# A minibinder on the strand edge of a GNAT acetyltransferase

Let's start with the surface our binder covers: an exposed strand edge, a helix beside it, and a hydrophobic patch where the two ends of the target chain meet. The target is a GNAT family acetyltransferase from Salinimicrobium marinum.

Here is the target: MMLEVIQENLRAIRVYERIGFKISRKLKSFQGKIVPGNEKFRLEKVPFEEVIEKSSLYDEFYSWDNSGATIKRSEEIYQTFLVRNHEGRAAGYFVINPDIGYVAQLELINGPAGVVFNGLAKISPEVRLNNIYEGRTDLIDVLLKNGLVNTVNQYEMEMAV

And here is the starting binder, 91 residues long: SLEYYISADDPADAKAALRQLSEAIRELARWIRRAAERGRPASLRRLAREYRIVKDLRRAVAAELRDARRHGSKFRLSIRLEIELPDELER

A model of the two together, with the target as the first chain:
Amino acid sequence: MMLEVIQENLRAIRVYERIGFKISRKLKSFQGKIVPGNEKFRLEKVPFEEVIEKSSLYDEFYSWDNSGATIKRSEEIYQTFLVRNHEGRAAGYFVINPDIGYVAQLELINGPAGVVFNGLAKISPEVRLNNIYEGRTDLIDVLLKNGLVNTVNQYEMEMAV
Amino acid sequence: SLEYYISADDPADAKAALRQLSEAIRELARWIRRAAERGRPASLRRLAREYRIVKDLRRAVAAELRDARRHGSKFRLSIRLEIELPDELER
């Protein structure tokens, strides 16, 4: 069993610990309006299966709600986009619920990161990313540099059953 | 196995999340009845433990929601439940 709880909610954390949950890691959430740059880009809507090899490199870092398994269970709400640079090389990809601007996954393949964010802004100019593992420092830096701000921090808590 | 993917980003979504936890509790009660009917005491004990955990979890979530409403504080819920069903109870 796994849950995510707001870090400041000490009373709830104590109750979950009493049930048998233990804190496993820290997660950060981000939201903001993307400011697109001048980098040229080409968007390509693809099945999530086309990015699984890249996504799988980060399986241990995704929260359960952003995992590839969750995306596959929720194909009716998530769209996957591959973003190519001017030269036709894959710059990165993102998985988004475009109705609400929720980005489940965003991964860089080739630079610059601005290409990916220009593509993302075309789909949703305001976005949010929940539950990024705090150890994803390079990704967090890129999010902050591209107009997102840290909003809500949670603990992941686990219980073996 | 039984799997439940429960989330709420604010108090307005919390009722749906509590209904999912209640559904998990009802499903566990059905499997407990099946284990009792088939005379499977090890399965019964394991399912009863799961049942108590999910009931305590639902109570904790309901208490967290009340506190958030009282204090006007943020409420966010994300729970993944995995409940292993005993193979001996499969048809």
């Amino acid at each position: 069993m796994m849950l995510e709880v707001i870090q400041e909610n000490l009373r709830a954390i104590r109750v979950y610990e009493r049930i048998g949950f233990k804190i496993s890691r820290k997660l950060k959430s981000f939201q903001g309006k993307i400011v697109p740059g001048n980098e040229k880009f080409r968007l390509e809507k693809v099945p999530f299966e086309e990015v699984i090899e890249k996504s799988s490199l980060y399986d241990e870092f995704y929260s359960w709600d952003n995992s590839g398994a969750t995306i596959k269970r929720s194909e009716e709400i998530y769209q996957t986009f591959l973003v190519r640079n001017h030269e036709g090389r894959a710059a990165g990809y993102f998985v988004i619920n475009p109705d609400i601007g929720y980005v489940a996954q965003l991964e860089l393949i080739n630079g610059p990161a601005g290409v990916v964010f220009n593509g993302l802004a075309k789909i949703s100019p305001e976005v949010r990313l929940n539950n990024i593992y705090e150890g994803r420092t390079d990704l967090i830096d890129v999010l902050l540099k591209n107009g997102l701000v840290n909003t809500v921090n949670q603990y992941e808590m686990e219980m073996a059953v | 196995s039984l799997e439940y993917y429960i989330s709420a980003d604010d108090p307005a979504d919390a009722k749906a999340a509590l209904r999912q936890l209640s559904e998990a509790i009802r499903e566990l009660a059905r499997w407990i009845r099946r284990a009792a009917e088939r005379g499977r005491p090890a399965s019964l004990r394991r399912l009863a433990r799961e049942y108590r955990i999910v009931k305590d979890l639902r109570r904790a979530v309901a208490a967290e929601l009340r506190d958030a409403r009282r204090h006007g504080s943020k409420f966010r819920l994300s729970i993944r439940l995995e409940i292993e069903l005993p193979d001996e109870l499969e048809r």

The binder's second strand pairs with the target's Met2 and Glu4, its second helix lies across the target's Arg11, Tyr16 and Ile19, and its first strand reaches the target's Trp64. Every structure here is computed, and every change in binding reflects how a model rates the interface, with nothing measured. Swaps are always in the binder.

## The paired strand and its neighbours

We begin with Glu50 to Ala, Arg80 to Leu, Glu82 to Asp and Ile83 to Leu. Here is the prediction: binding is up. Leu80 keeps the backbone hydrogen bond to the target's Met2 and still rests on its Trp64, while Leu83 takes up the contact with the target's Val161 that position 50 largely gives up. Leucine plausibly suits these greasy partners, though no swap can claim the credit alone. We carry all four forward.

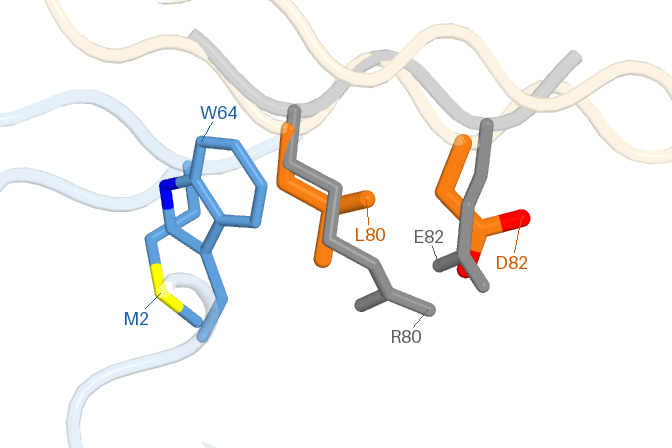
Arg80 to Leu and Glu82 to Asp near the target's Met2 and Trp64, with old side chains gray, new ones orange and target residues blue. Here and below, any dashes link polar atoms that lie close in one sampled model; a bond that most other predictions lack is treated as absent in the text.

The candidate bearing Tyr5 to Gln, Ile53 to Phe, His71 to Glu and Leu80 to Val is predicted to stick far worse than the best design so far. The model cannot place it reliably, so we have no new contacts to read. Previously, Tyr5 lay against the target's Trp64 and Arg73, and Ile53 against its Met1 and Met159; disturbing either could matter.

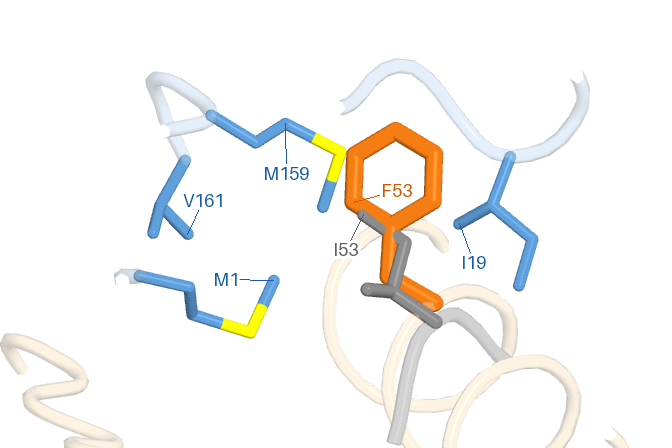
Ile53 to Phe, with the target's Met1, Ile19, Met159 and Val161.

With Asp67 to Lys and Phe75 to Arg, the modelled complex is likely looser. Asp67 had a salt bridge to the target's Arg11, and lysine puts a positive charge there instead, so repulsion is a reasonable suspect. Position 75 only grazes the target either way.

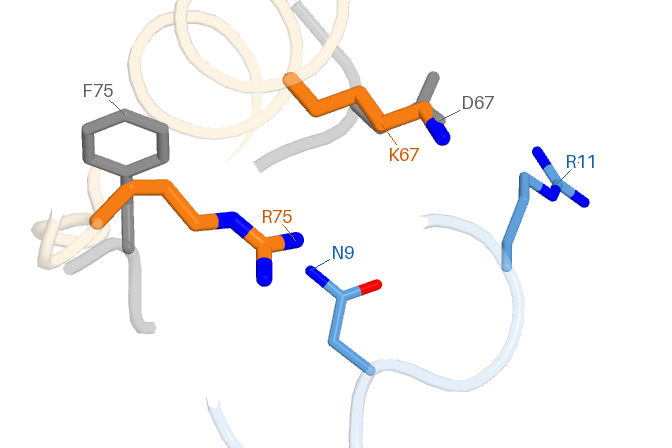
Asp67 to Lys and Phe75 to Arg, with the target's Asn9 and Arg11.

For Ser78 to Leu and Leu80 to Val, the forecast is that binding goes down. Both backbone pairings survive, but serine's hydroxyl was hydrogen bonding to the target's Glu4 and Trp64. Leucine touches both and can offer neither bond, which may explain the drop.

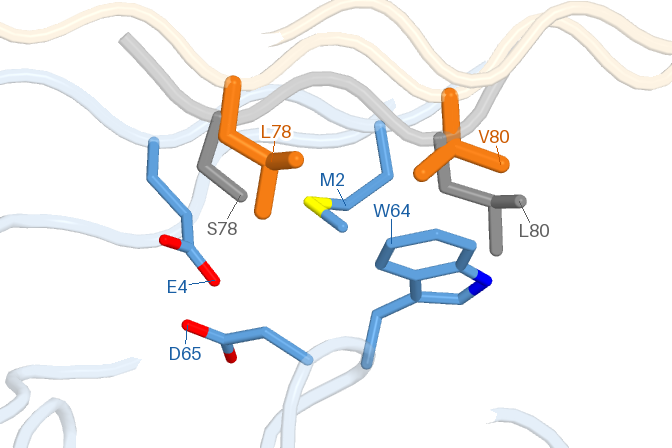
Ser78 to Leu and Leu80 to Val, with the target's Met2, Glu4, Trp64 and Asp65.

## Around the target's Asp65 and Val152

The binder carrying Ser7 to Lys and Lys74 to Leu is expected to stick better than the best design so far. Ser7 had no lasting contact, whereas lysine reaches the target's Asp65 and forms a salt bridge. Leu74 keeps the contact with the target's Val152 and adds its Ile6, both natural partners for a hydrophobic side chain. Either swap could be responsible, and we keep both.

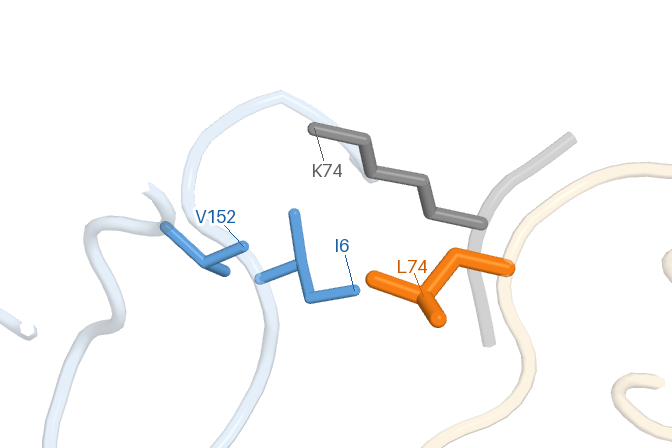
Lys74 to Leu, with the target's Ile6 and Val152.

Take Lys7 to Arg, Glu64 to Leu, Leu74 to Val and Ser78 to Ala. This complex is likely much looser, the model says. Arg7 preserves the salt bridge, but Leu64 gives up glutamate's polar bonds to the target's Asn9 and Arg11. The shorter Val74 loses hold of the target, and Ala78 lacks the hydroxyl, so several losses may be adding up.

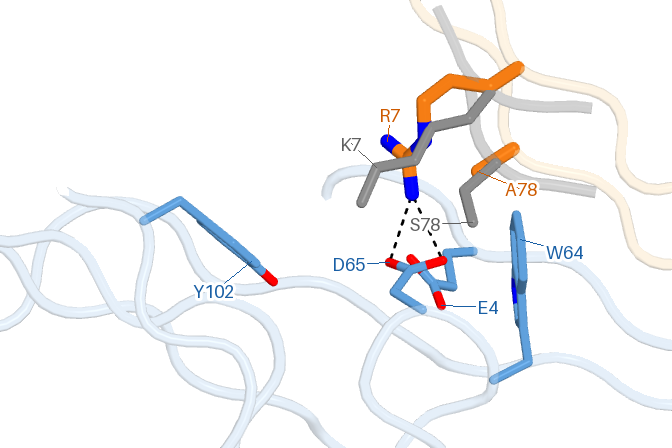
Ser78 to Ala and Lys7 to Arg, with the target's Glu4, Trp64, Asp65 and Tyr102.

Now Arg76 to Gln and Ser78 to Lys: predicted binding is sharply down. Gln76 only brushes the target's Val152, where arginine rested. Lys78 gains a salt bridge to the target's Asp65, but Lys7 loses its own, and serine's side-chain hydrogen bonds vanish. The new charge pair seems merely to replace an existing one.

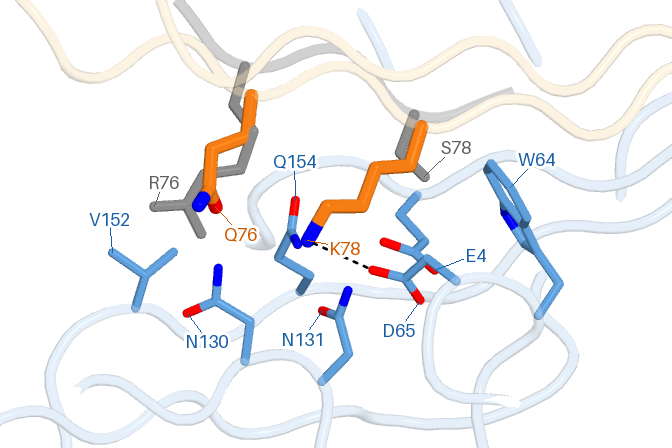
Ser78 to Lys and Arg76 to Gln, with the target's Glu4, Trp64, Asp65 and Val152.

A candidate with Lys7 to Tyr and Leu83 to Val is predicted to stick about as well as the best design so far. Tyr7 trades the salt bridge for a hydrogen bond to the target's Asn130, and Val83 keeps the target's Val161 while losing its Met1. So that salt bridge looks replaceable. We keep neither swap.

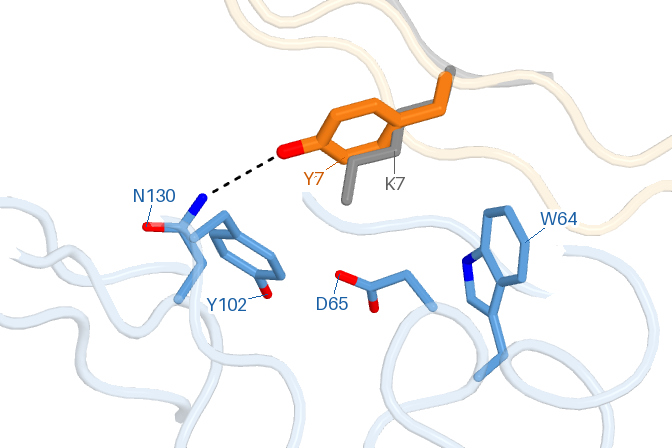
Lys7 to Tyr, with the target's Trp64, Asp65, Tyr102 and Asn130.

With Ala60 to Gln and Ser78 to Thr, we get a complex that is likely looser in the model. Gln60 adds the target's Val15 to its contact with Tyr16. Threonine has a hydroxyl, yet it fails to reproduce serine's side-chain hydrogen bonds, perhaps because its extra methyl changes the fit.

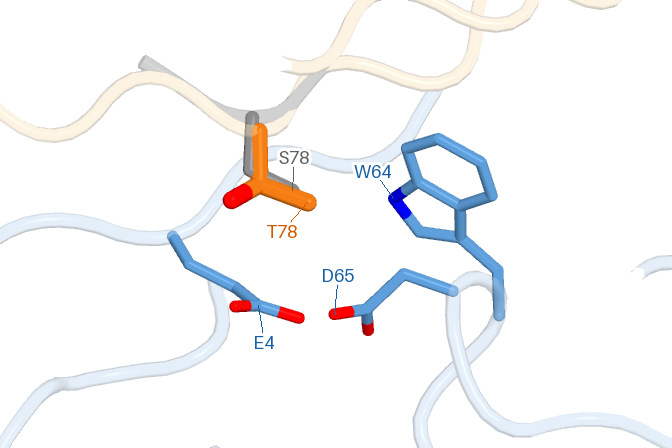
Ser78 to Thr, with the target's Glu4, Trp64 and Asp65.

## The face of the target's helix

Here is the computed call for Tyr5 to Thr, Lys7 to Leu, Leu57 to Ile and Leu81 to Gln: binding is far down. No trustworthy arrangement emerges. Leu57 had been sitting on the target's Tyr16, and Leu81 on its Met1. Notice that Tyr5 is again replaced, which casts suspicion on losing that ring without proving anything.

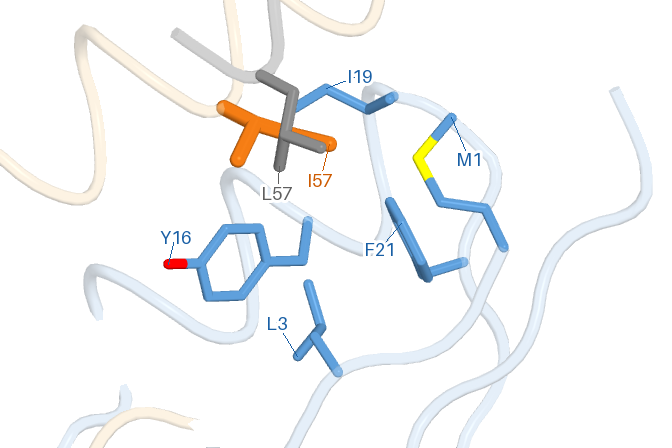
Leu57 to Ile, with the target's Met1, Leu3, Tyr16, Ile19 and Phe21.

The binder bearing Ile6 to Tyr, Ala60 to Phe, Glu64 to Trp and Ser78 to Val is expected to stick much worse than the best design so far. Phe60 spreads over the target's helix, but Trp64 in the binder loses the polar bonds to the target's Asn9 and Arg11. Val78 shifts its backbone bond from the target's Glu4 to Leu3, suggesting a disturbed strand pairing. Tyr6 makes no stable contact.

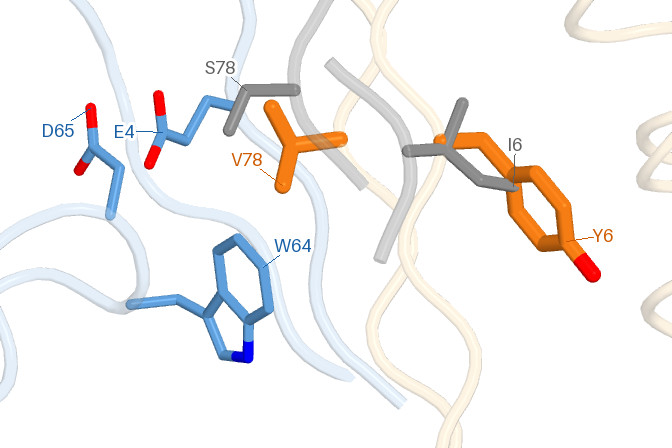
Ser78 to Val and Ile6 to Tyr, with the target's Glu4, Trp64 and Asp65.

With Asp56 to Gly and Leu57 to Trp, the predicted complex is likely looser. Tryptophan reaches beyond the target's Tyr16 to its Phe21 and first residues, while the binder's Leu81 loses the target's Met1, possibly through crowding. Glycine nearly lets go of the target's Ile19 and may also weaken the binder's helix.

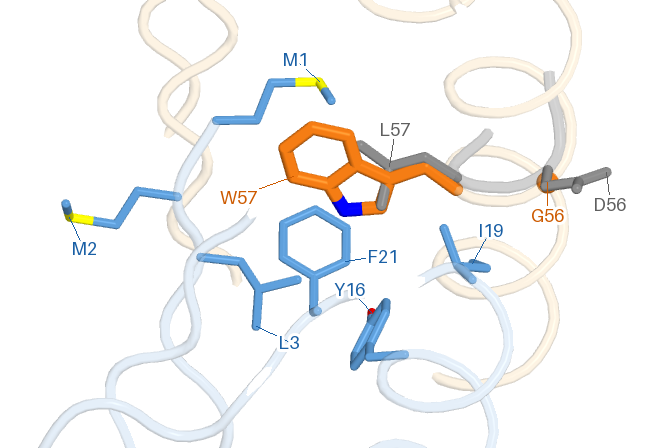
Leu57 to Trp and Asp56 to Gly, with the target's Met1, Leu3, Tyr16, Ile19 and Phe21.

## The chain ends and the rim

For Arg49 to Asp, Leu74 to Arg, Asp82 to Glu and Leu83 to Met, modelled binding is down. Arg74 still touches the target's Ile6 and Val152. But positions 49 and 82 lose their hydrogen bonds to the backbone of the target's Ala160 and Met1, respectively, and Met83 holds only its Val161. The grip on the chain ends may be what suffers.

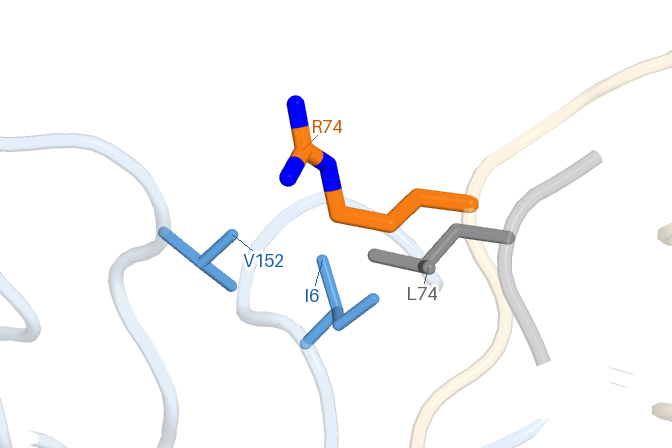
Leu74 to Arg, with the target's Ile6 and Val152.

The candidate with Ile6 to Met, Arg76 to Val, Leu80 to Phe and Leu83 to Asn is predicted to stick far worse than the best design so far. Positions 6 and 80 keep their contacts. Val76 moves from the target's Val152 to its Ile6, and polar Asn83 scarcely reaches its Met1 and Val161, so lost packing is a plausible cause.

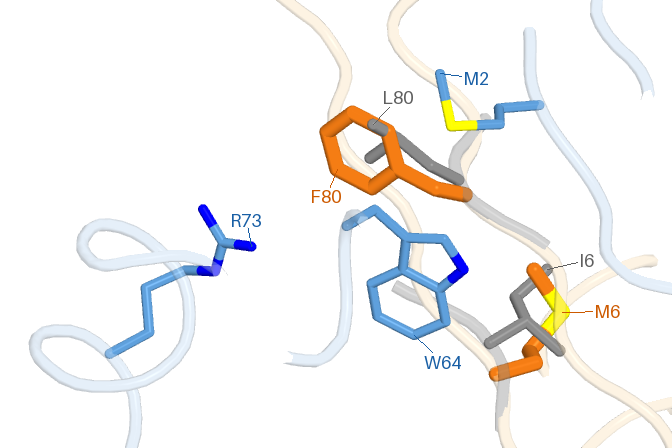
Leu80 to Phe and Ile6 to Met, with the target's Met2, Trp64 and Arg73.

With Asp9 to Arg, Glu64 to Gln, Leu77 to Val and Leu81 to Ile, the computed complex is likely no different in strength. Gln64 exchanges its bonds to the target's Asn9 and Arg11 for one to Tyr16, so a neutral polar group may suffice. Ile81 still touches the target's Met1, and Val77 stays off the interface. Arg9 approaches the target's like-charged Arg128, and the contacts don't tell us why no net cost appears. These swaps are set aside.

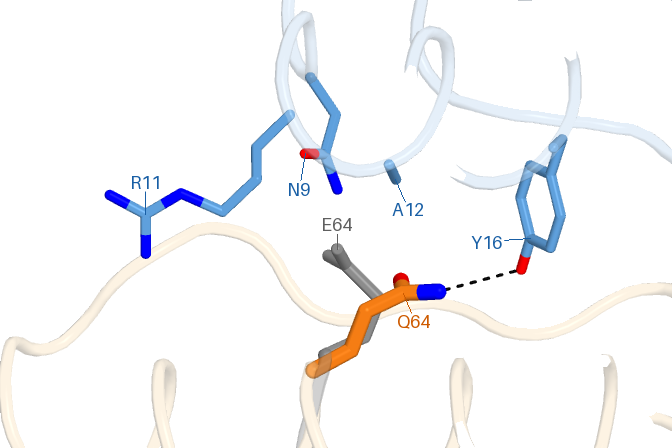
Glu64 to Gln, with the target's Asn9, Arg11, Ala12 and Tyr16.

## What this target wants

The best design overall combines Ser7 to Lys, Glu50 to Ala, Lys74 to Leu, Arg80 to Leu, Glu82 to Asp and Ile83 to Leu. It is predicted to bind better than the start, with a confidently modelled interface.

Here is its sequence: SLEYYIKADDPADAKAALRQLSEAIRELARWIRRAAERGRPASLRRLARAYRIVKDLRRAVAAELRDARRHGSLFRLSILLDLELPDELER

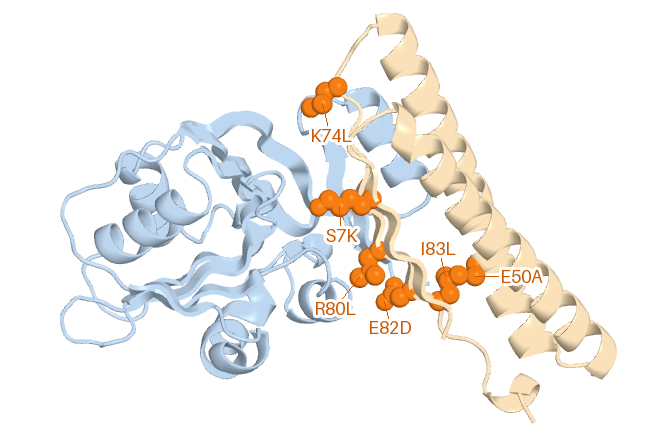
The whole final complex, with the target pale blue, the binder pale orange and side chains that differ from the start as orange spheres.

Remember that swaps always came in groups, so individual preferences are inferences. The predictions favor a strand paired with the target's Met2 and Glu4, with serine at binder position 78 bonding to the target's Glu4 and Trp64. They favor Tyr5 and Leu80 against that tryptophan, Leu74 and Arg76 by the target's Val152, and medium hydrophobic side chains at 53, 81 and 83 over its chain ends, supported by hydrogen bonds from Arg49 and Asp82.

Along the binder's helix, they favor Leu57 and a small Ala60 against the target's Tyr16, a polar residue at 64, and an acid at 67 facing its Arg11. Position 7 can take lysine or, apparently, tyrosine. What they suggest avoiding is replacing Ser78, Tyr5 or Arg76, putting positive charge at 67, or adding bulk along the helix just to touch more of the target.